# Reading a Nanobody Interface on a PRD Domain, Mutation by Mutation

The surface that this binder covers is mostly helical, with a loop along one side. It mixes greasy patches with charged and polar side chains, so a binder has to satisfy both kinds of neighbor. It belongs to the PRD domain-containing protein from *Lacticaseibacillus paracasei*, and the sequence studied may be one domain of it. PRD domains are best known from bacterial regulators of sugar use.

Target sequence: MRLVDQYLVRTVGERDSEMFLIHLSVALERSHKQEPVDALPDNLWAEVTADPAYQKALSIWQHVAASRPVEFSDFETRYIIMHLVNILRRG

On the helices, the modelled site includes Arg15, Asp16, Met19, His23, Val26, Arg30, Leu44, Glu47, Val48, Tyr79, Met82, His83, Val85, Asn86, Ile87 and Arg89. The loops add Val37, Asp38, Ala39, Pro41 and Gly91. Apolar side chains lie among acids and bases, so position matters as much as composition.

The binder is a nanobody, a single antibody domain whose CDR loops usually make most of the contacts. Its residues are numbered sequentially along the chain, not by an antibody scheme.

Starting nanobody: QVQLVETGGGLVQAGGSLRLSCAASGRIDSNYAMAWFRQAPGTEREFVALILSDGRTEYADSVKGRFVISRDNDKNMAYLQMNSLKSEDTAIYYCGAGFYFLERFLPDRLFYFYWGQGTQVTVSS

Everything here is computed, not measured: a model predicts each structure, and its interface score, not a binding assay, decides how each mutant is judged. Each mutant is compared with the reference, the best design so far. The starting design has no reliable predicted pose, so its contacts cannot be described.

## p.Phe113Trp

This mutation lies in CDR3, the longest and most variable loop. The mutant is superior by the score and becomes the reference. Phe113 has no dependable contacts to compare, but Trp113 packs against target residues Leu44, Glu47, Val48, Met82, Val85, Asn86 and Arg89. It also hydrogen-bonds to Glu47, while its backbone bonds to Arg89. The likely advantage is that tryptophan pairs a broad aromatic surface with a polar N–H group, which suits a site both greasy and charged.

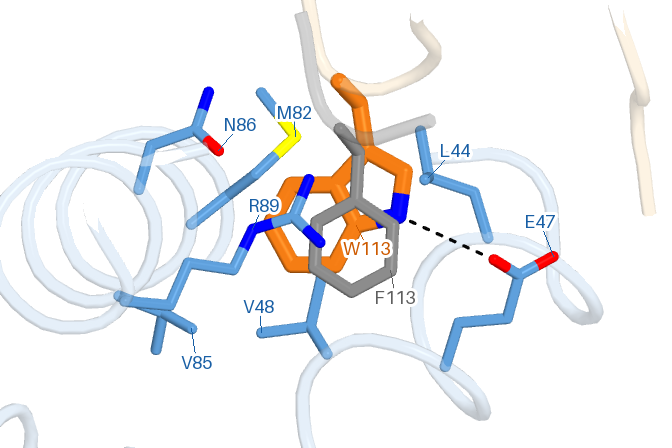
Close-up of p.Phe113Trp, with the old side chain in gray, the new one in orange and target residues Leu44, Glu47, Val48, Met82, Val85, Asn86 and Arg89 in blue. Only one of the repeated predictions is pictured each time, with dashes for its possible hydrogen bonds; the discussion ignores those that don't recur across predictions.

## p.Phe101Met/p.Trp113Arg

Both mutations are in CDR3. Together they are predicted to be strongly deleterious, and the reference stays as it was. In the reference, Phe101 packs against target residues Arg30, Phe75 and Tyr79, while Trp113 fills the pocket just described. The mutant has no reliable pose, so neither set of contacts can be traced. Arginine would bring positive charge close to the target's Arg89, a plausible source of repulsion, but the pair does not show which mutation does the harm.

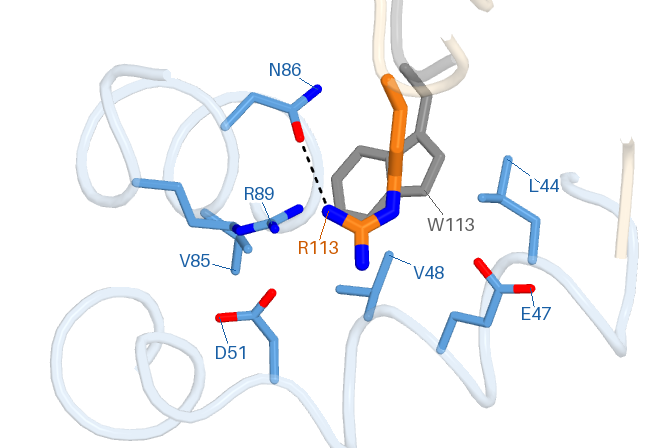
Close-up of p.Trp113Arg, with target residues Leu44, Glu47, Val48, Asp51, Val85, Asn86 and Arg89.

## p.Leu106Val

Leu106 sits in the middle of CDR3. Shortening it to valine makes the mutant far inferior by the score, and the reference is kept. Leu106 has no steady contact with the target, and the mutant's pose is too uncertain to read. The contacts therefore do not explain the loss; a role in supporting the loop is possible but not shown.

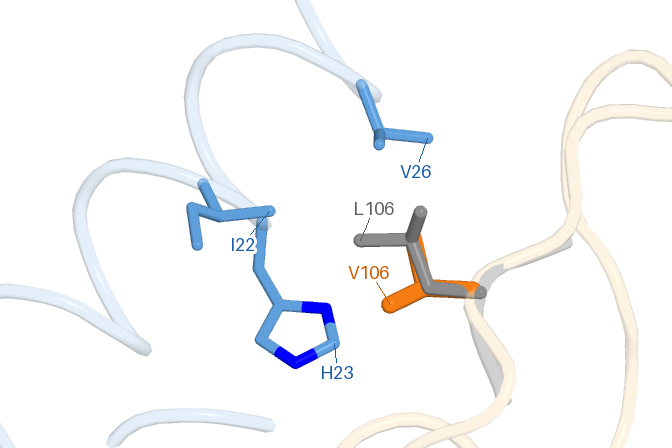
Close-up of p.Leu106Val, laid onto the pose of the earlier design, with target residues Ile22, His23 and Val26.

## p.Phe99Tyr

Here a CDR3 phenylalanine gains a hydroxyl group. The predicted effect is neutral, and the reference does not change. Phe99 packs against target residues Leu40, Pro41 and Phe75; Tyr99 keeps the first two and exchanges Phe75 for Leu44. Elsewhere, binder Leu102 gains packing on His23, while Asp108 loses its contacts with His23 and Phe111 loses Tyr79. The similar score probably reflects the aromatic ring that both side chains share.

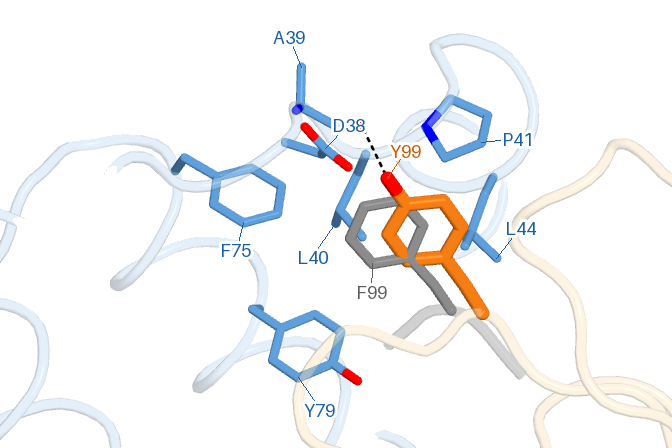
Close-up of p.Phe99Tyr, with target residues Asp38, Ala39, Leu40, Pro41, Leu44, Phe75 and Tyr79.

## p.Leu106Thr

At the same mid-loop position, threonine also gives weaker predicted binding, though the drop is less severe than with valine. The mutant is set aside. Again, Leu106 makes no steady contact beforehand and the new pose is unreliable. Both replacements are smaller than leucine, which hints that its bulk helps the loop, but no target contact confirms this.

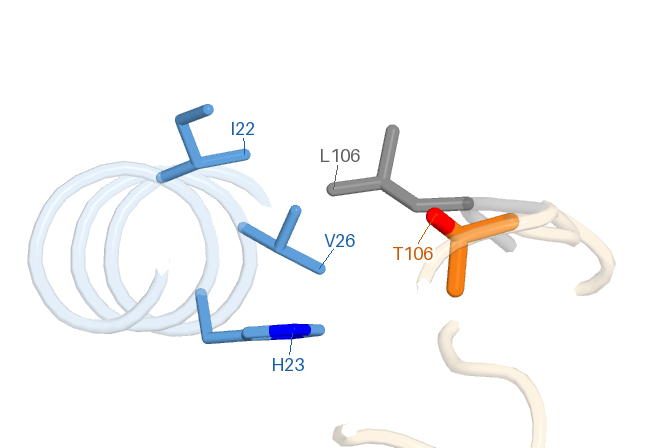
Close-up of p.Leu106Thr, laid onto the pose of the earlier design, with target residues Ile22, His23 and Val26.

## p.Tyr112Trp

Tyr112 is near the end of CDR3, beside Trp113. Replacing it with tryptophan has a strongly negative predicted effect, so the reference stands. Tyr112 contributes a backbone hydrogen bond to the target's Asn86, and no reliable pose remains in which to find it. Tryptophan's greater size may disturb this stretch of loop, although the contacts assign no role to the tyrosine side chain itself.

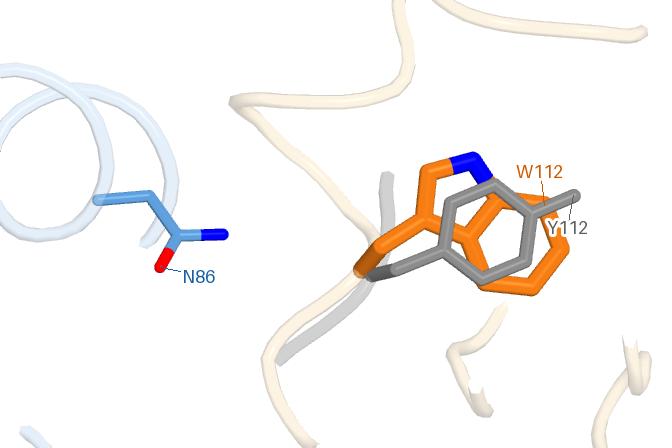
Close-up of p.Tyr112Trp, laid onto the pose of the earlier design, with target residue Asn86.

## p.Glu103Asp

This CDR3 mutation keeps the negative charge but shortens the side chain. Even so, the mutant is far inferior by the score and is not adopted. Glu103 has no steady contact with the target, and the mutant offers no trustworthy pose. The interface gives no reason for so large an effect.

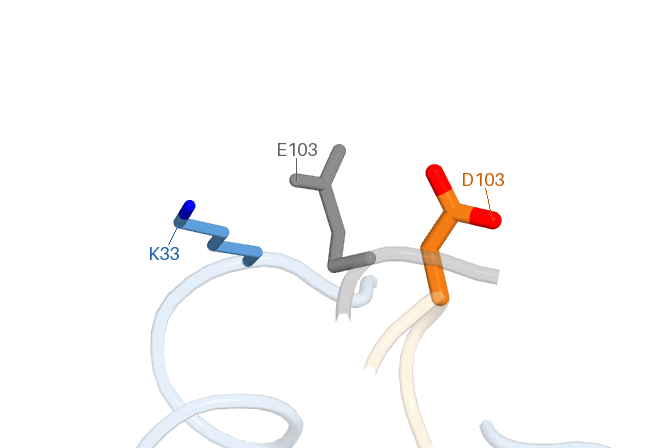
Close-up of p.Glu103Asp, laid onto the pose of the earlier design, with target residue Lys33.

## p.Tyr32Lys/p.Phe101Pro

One mutation is in CDR1 and the other in CDR3. Together they are predicted to be highly beneficial, and the double mutant becomes the reference. Tyr32 has only slight contact with target residues Pro41 and Leu44, whereas Lys32 forms a salt bridge with Asp38. At position 101, packing on Arg30, Phe75 and Tyr79 shrinks to Tyr79 alone.

The pose also shifts: Phe99 exchanges Leu40 for Leu44, Tyr100 gains packing and a hydrogen bond at His23, and Asp108 gives up its contacts there. The pairing of opposite charges at Asp38 is an appealing explanation, but the two mutations are not separated, so neither can be credited alone.

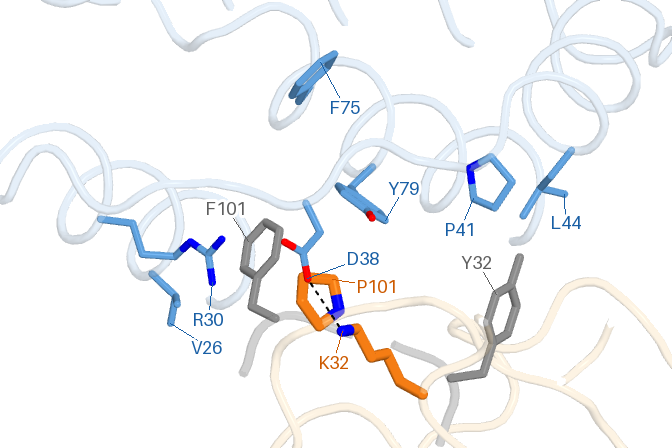
Close-up of p.Tyr32Lys/p.Phe101Pro, with target residues Val26, Arg30, Asp38, Pro41, Leu44, Phe75 and Tyr79.

## p.Tyr114Asn

Tyr114 closes the contact stretch of CDR3. With asparagine in its place, predicted binding is much weaker, and the reference remains. Tyr114 packs against target residues Leu44 and Glu47 and hydrogen-bonds to Glu47; the mutant has no reliable pose. Asparagine is polar but small and lacks an aromatic ring, so it probably cannot replace the packing.

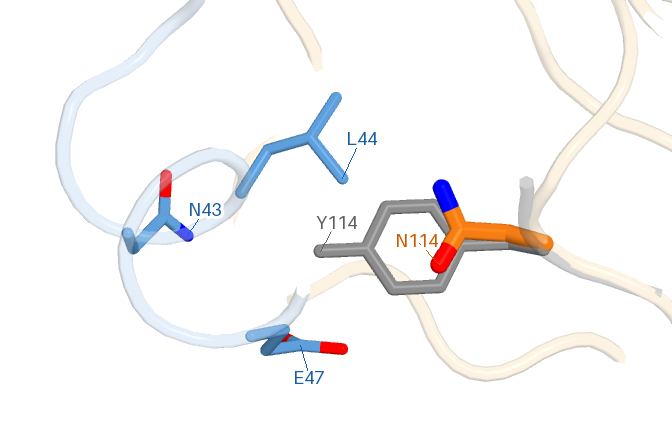
Close-up of p.Tyr114Asn, laid onto the pose of the earlier design, with target residues Asn43, Leu44 and Glu47.

## p.Trp113Phe

This mutation restores the starting residue at position 113, now alongside Lys32 and Pro101. The mutant is far inferior by the score, and tryptophan stays. Phe113 still packs against target residues Leu44, Val48, Met82, Asn86 and Arg89 and keeps the backbone bond to Arg89, but it loses Val85 and both the packing and the hydrogen bond at Glu47.

Asp108 gains Met19, while Phe99 loses Pro41, Leu110 loses Asn86 and Phe111 loses His23. Phenylalanine is smaller than tryptophan and has no polar group to offer Glu47, which probably accounts for part of the drop.

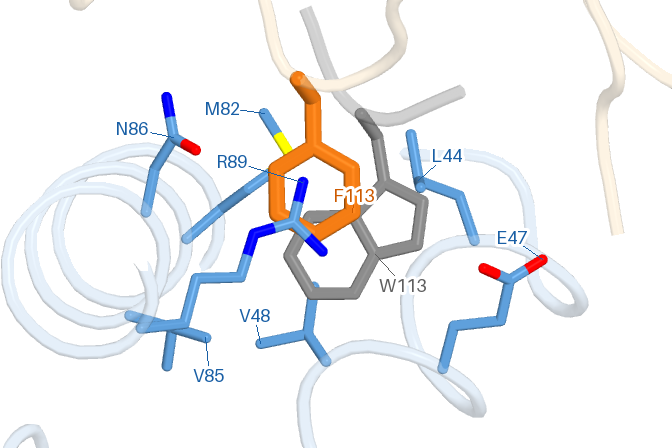
Close-up of p.Trp113Phe, with target residues Leu44, Glu47, Val48, Met82, Val85, Asn86 and Arg89.

## p.Tyr114Arg

Arginine at this CDR3 position is deleterious by prediction, though less so than asparagine, and the reference is retained. The packing on Leu44 and Glu47 and the hydrogen bond to Glu47 give way to a salt bridge with Glu47. Phe111 also gains contact with Met19. Matching the acid's charge seems not to make up for the lost aromatic packing.

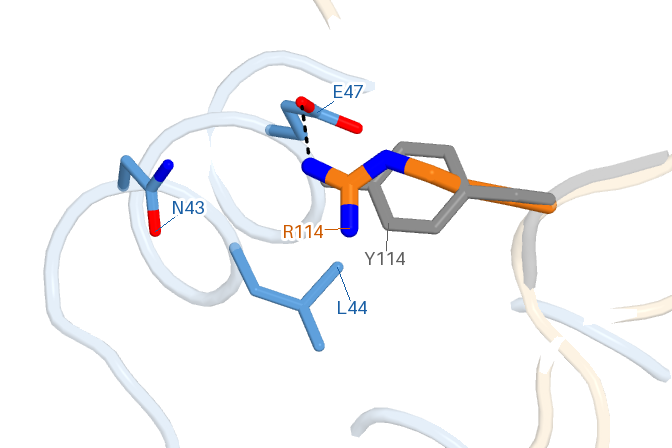
Close-up of p.Tyr114Arg, with target residues Asn43, Leu44 and Glu47.

## p.Phe99Glu

Here an acid replaces an aromatic residue in CDR3. The predicted effect is strongly negative, and the mutant is not carried forward. Phe99 packs against target residues Pro41 and Leu44 in the current reference, and the mutant's pose is not reliable enough to show any replacement. A charged side chain is likely a poor match for these apolar neighbors, whereas the aromatic tyrosine was tolerated in an earlier reference.

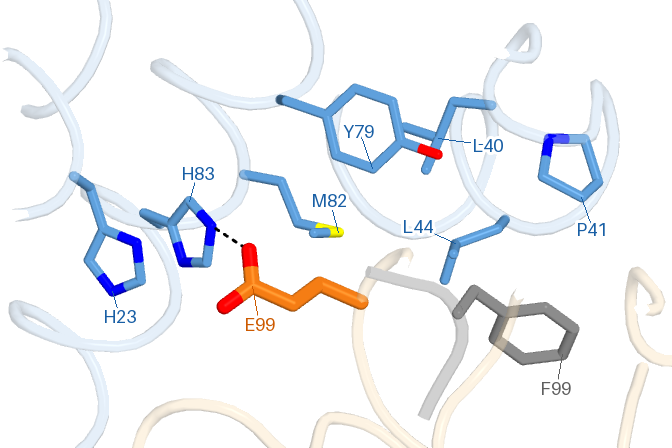
Close-up of p.Phe99Glu, with target residues His23, Leu40, Pro41, Leu44, Tyr79, Met82 and His83.

## p.Trp113Ile

Isoleucine keeps position 113 greasy but removes its aromatic ring. The mutant is far inferior by the score, leaving the reference in place. Trp113's wide packing, its hydrogen bond to Glu47 and its backbone bond to Arg89 have no readable counterpart, because the new pose is unreliable. Apolar character alone appears insufficient here: isoleucine is smaller and cannot offer a side-chain hydrogen bond.

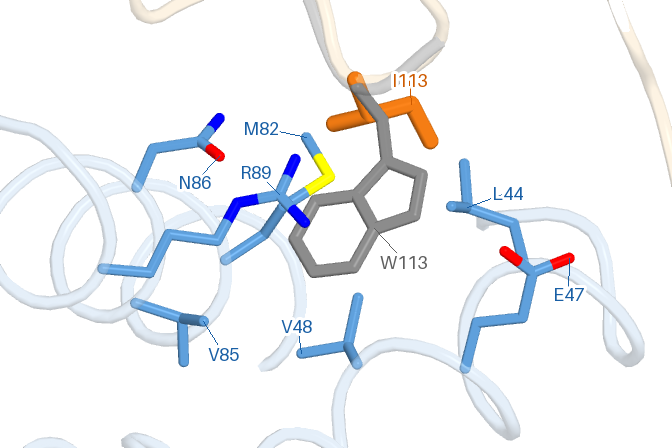
Close-up of p.Trp113Ile, laid onto the pose of the earlier design, with target residues Leu44, Glu47, Val48, Met82, Val85, Asn86 and Arg89.

## p.Phe105Thr/p.Trp113His

Two CDR3 aromatics are replaced by more polar residues. Predicted binding is far weaker, and the reference holds. Phe105 packs against target residues Met19, Ile22, His23 and Val26, while Trp113 occupies its usual pocket; neither network can be followed in the mutant's unreliable pose. Both replacements are smaller, which probably costs packing, but their separate contributions are unknown.

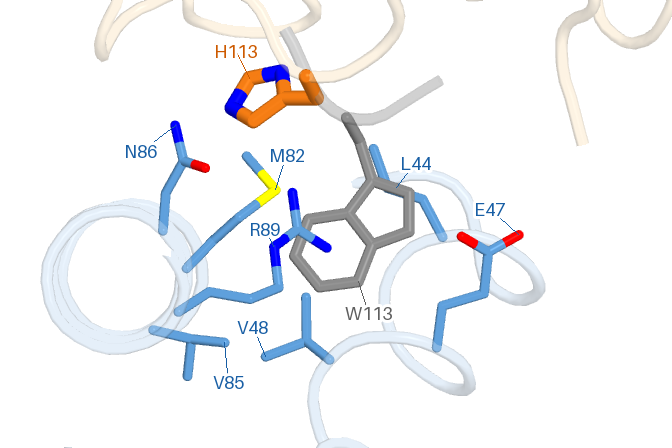
Close-up of p.Trp113His, with target residues Leu44, Glu47, Val48, Met82, Val85, Asn86 and Arg89.

## p.Phe105Tyr

This single mutation adds a hydroxyl group to the CDR3 aromatic. It is predicted to be beneficial, and the mutant becomes the reference. Surprisingly, Phe105's packing on Met19, Ile22, His23 and Val26 disappears, and Tyr105 has no steady target contact.

Elsewhere, Ser30 gains Pro41 and Tyr100 gains Met82 and His83, while Phe99 loses Pro41, Tyr100 loses its hydrogen bond to His23 and Leu102 loses Arg30. The contacts at position 105 do not explain the gain; the rearrangement around Tyr100 may contribute.

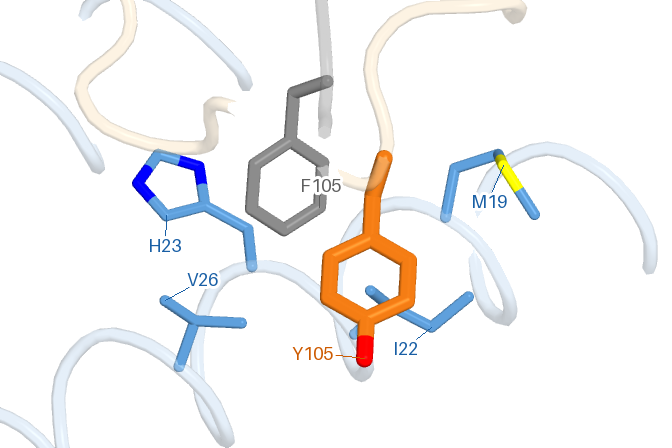
Close-up of p.Phe105Tyr, with target residues Met19, Ile22, His23 and Val26.

## p.Tyr100Leu/p.Tyr105Leu

Both CDR3 tyrosines become leucine. The mutant is far inferior by the score and is rejected. Tyr100 packs against target residues His23, Met82 and His83 and hydrogen-bonds to the backbone of Met82; Leu100 makes only a slight contact with Tyr79. Position 105 has no steady contact before or after, and Asp108 loses its salt bridge with Arg15. Leucine cannot supply tyrosine's hydroxyl or aromatic ring, a likely cost at position 100, though the paired mutations leave this unproven.

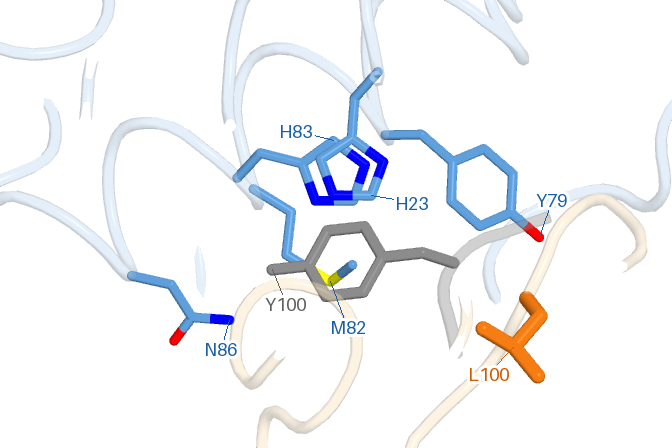
Close-up of p.Tyr100Leu, with target residues His23, Tyr79, Met82, His83 and Asn86.

## p.Phe99Tyr/p.Phe111Asp

Both mutations lie in CDR3, and their combined predicted effect is strongly negative. The reference is unchanged. Tyr99 exchanges Leu44 for Asp38, Leu40, Pro41 and Tyr79, while Asp111 replaces packing on Met19 and His83 with a hydrogen bond to His83.

The pose shifts as well. Binder Gln1 gains packing on Glu47, and binder Glu44 gains packing and a salt bridge at Arg15, but Ser30 loses Pro41 and Tyr100 loses His23 and Met82. Aspartate is a poor substitute for an aromatic ring beside Met19, a likely part of the problem. Tyrosine at 99 was neutral alone, but in an earlier reference, so the blame cannot be assigned firmly.

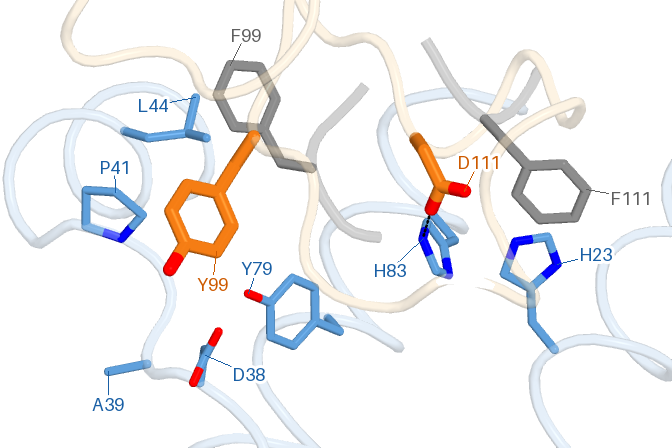
Close-up of p.Phe99Tyr/p.Phe111Asp, with target residues His23, Asp38, Ala39, Pro41, Leu44, Tyr79 and His83.

## The Final Design

The best design overall is the p.Phe105Tyr mutant, which carries p.Tyr32Lys/p.Phe101Pro/p.Phe105Tyr/p.Phe113Trp relative to the start. It is far superior by the score to the starting design, and its predicted interface is confident.

Final nanobody: QVQLVETGGGLVQAGGSLRLSCAASGRIDSNKAMAWFRQAPGTEREFVALILSDGRTEYADSVKGRFVISRDNDKNMAYLQMNSLKSEDTAIYYCGAGFYPLERYLPDRLFYWYWGQGTQVTVSS

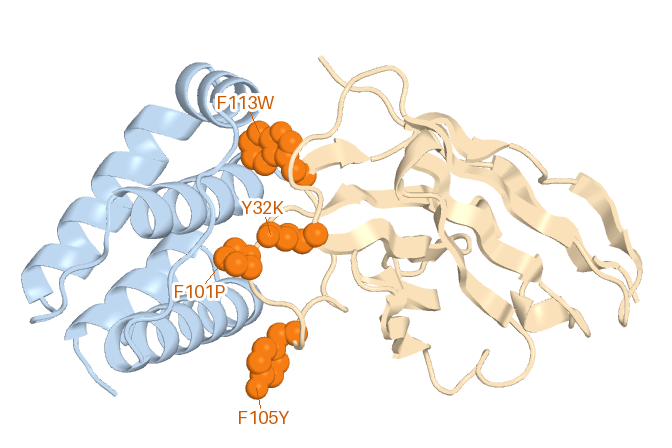
The whole final complex, with the target in pale blue, the binder in pale orange and the side chains that differ from the start shown as orange spheres.

## What This Target Wants from a Binder

The predictions favor a CDR3-led interface anchored by tryptophan at position 113. It meets both the apolar surface around Leu44, Val48, Met82 and Val85 and the acid Glu47. Phenylalanine and isoleucine both score worse there; arginine and histidine appear only in losing pairs. Next to it, an aromatic tyrosine at 114 is favored against Leu44 and Glu47, since neither a small polar residue nor a positive charge replaces it well.

At position 99, an aromatic side chain suits the area around Pro41 and Leu44, and an acid is best avoided. Tyrosine at 100 is well placed for His23, Met82 and His83, and phenylalanine at 111 for Met19 and His83, but the evidence for keeping each comes from double mutants. In CDR1, lysine at 32 offers a sensible charge partner for Asp38; its benefit is not separated from that of proline at 101.

Some preferences lack an explanation in the contacts. Leucine at 106, glutamate at 103 and tyrosine at 105 are favored without steadily touching the target, and tyrosine at 112 is favored although only its backbone is seen bonding to Asn86. The predictions therefore advise caution even with conservative changes in this loop: a residue that makes no visible contact may still matter.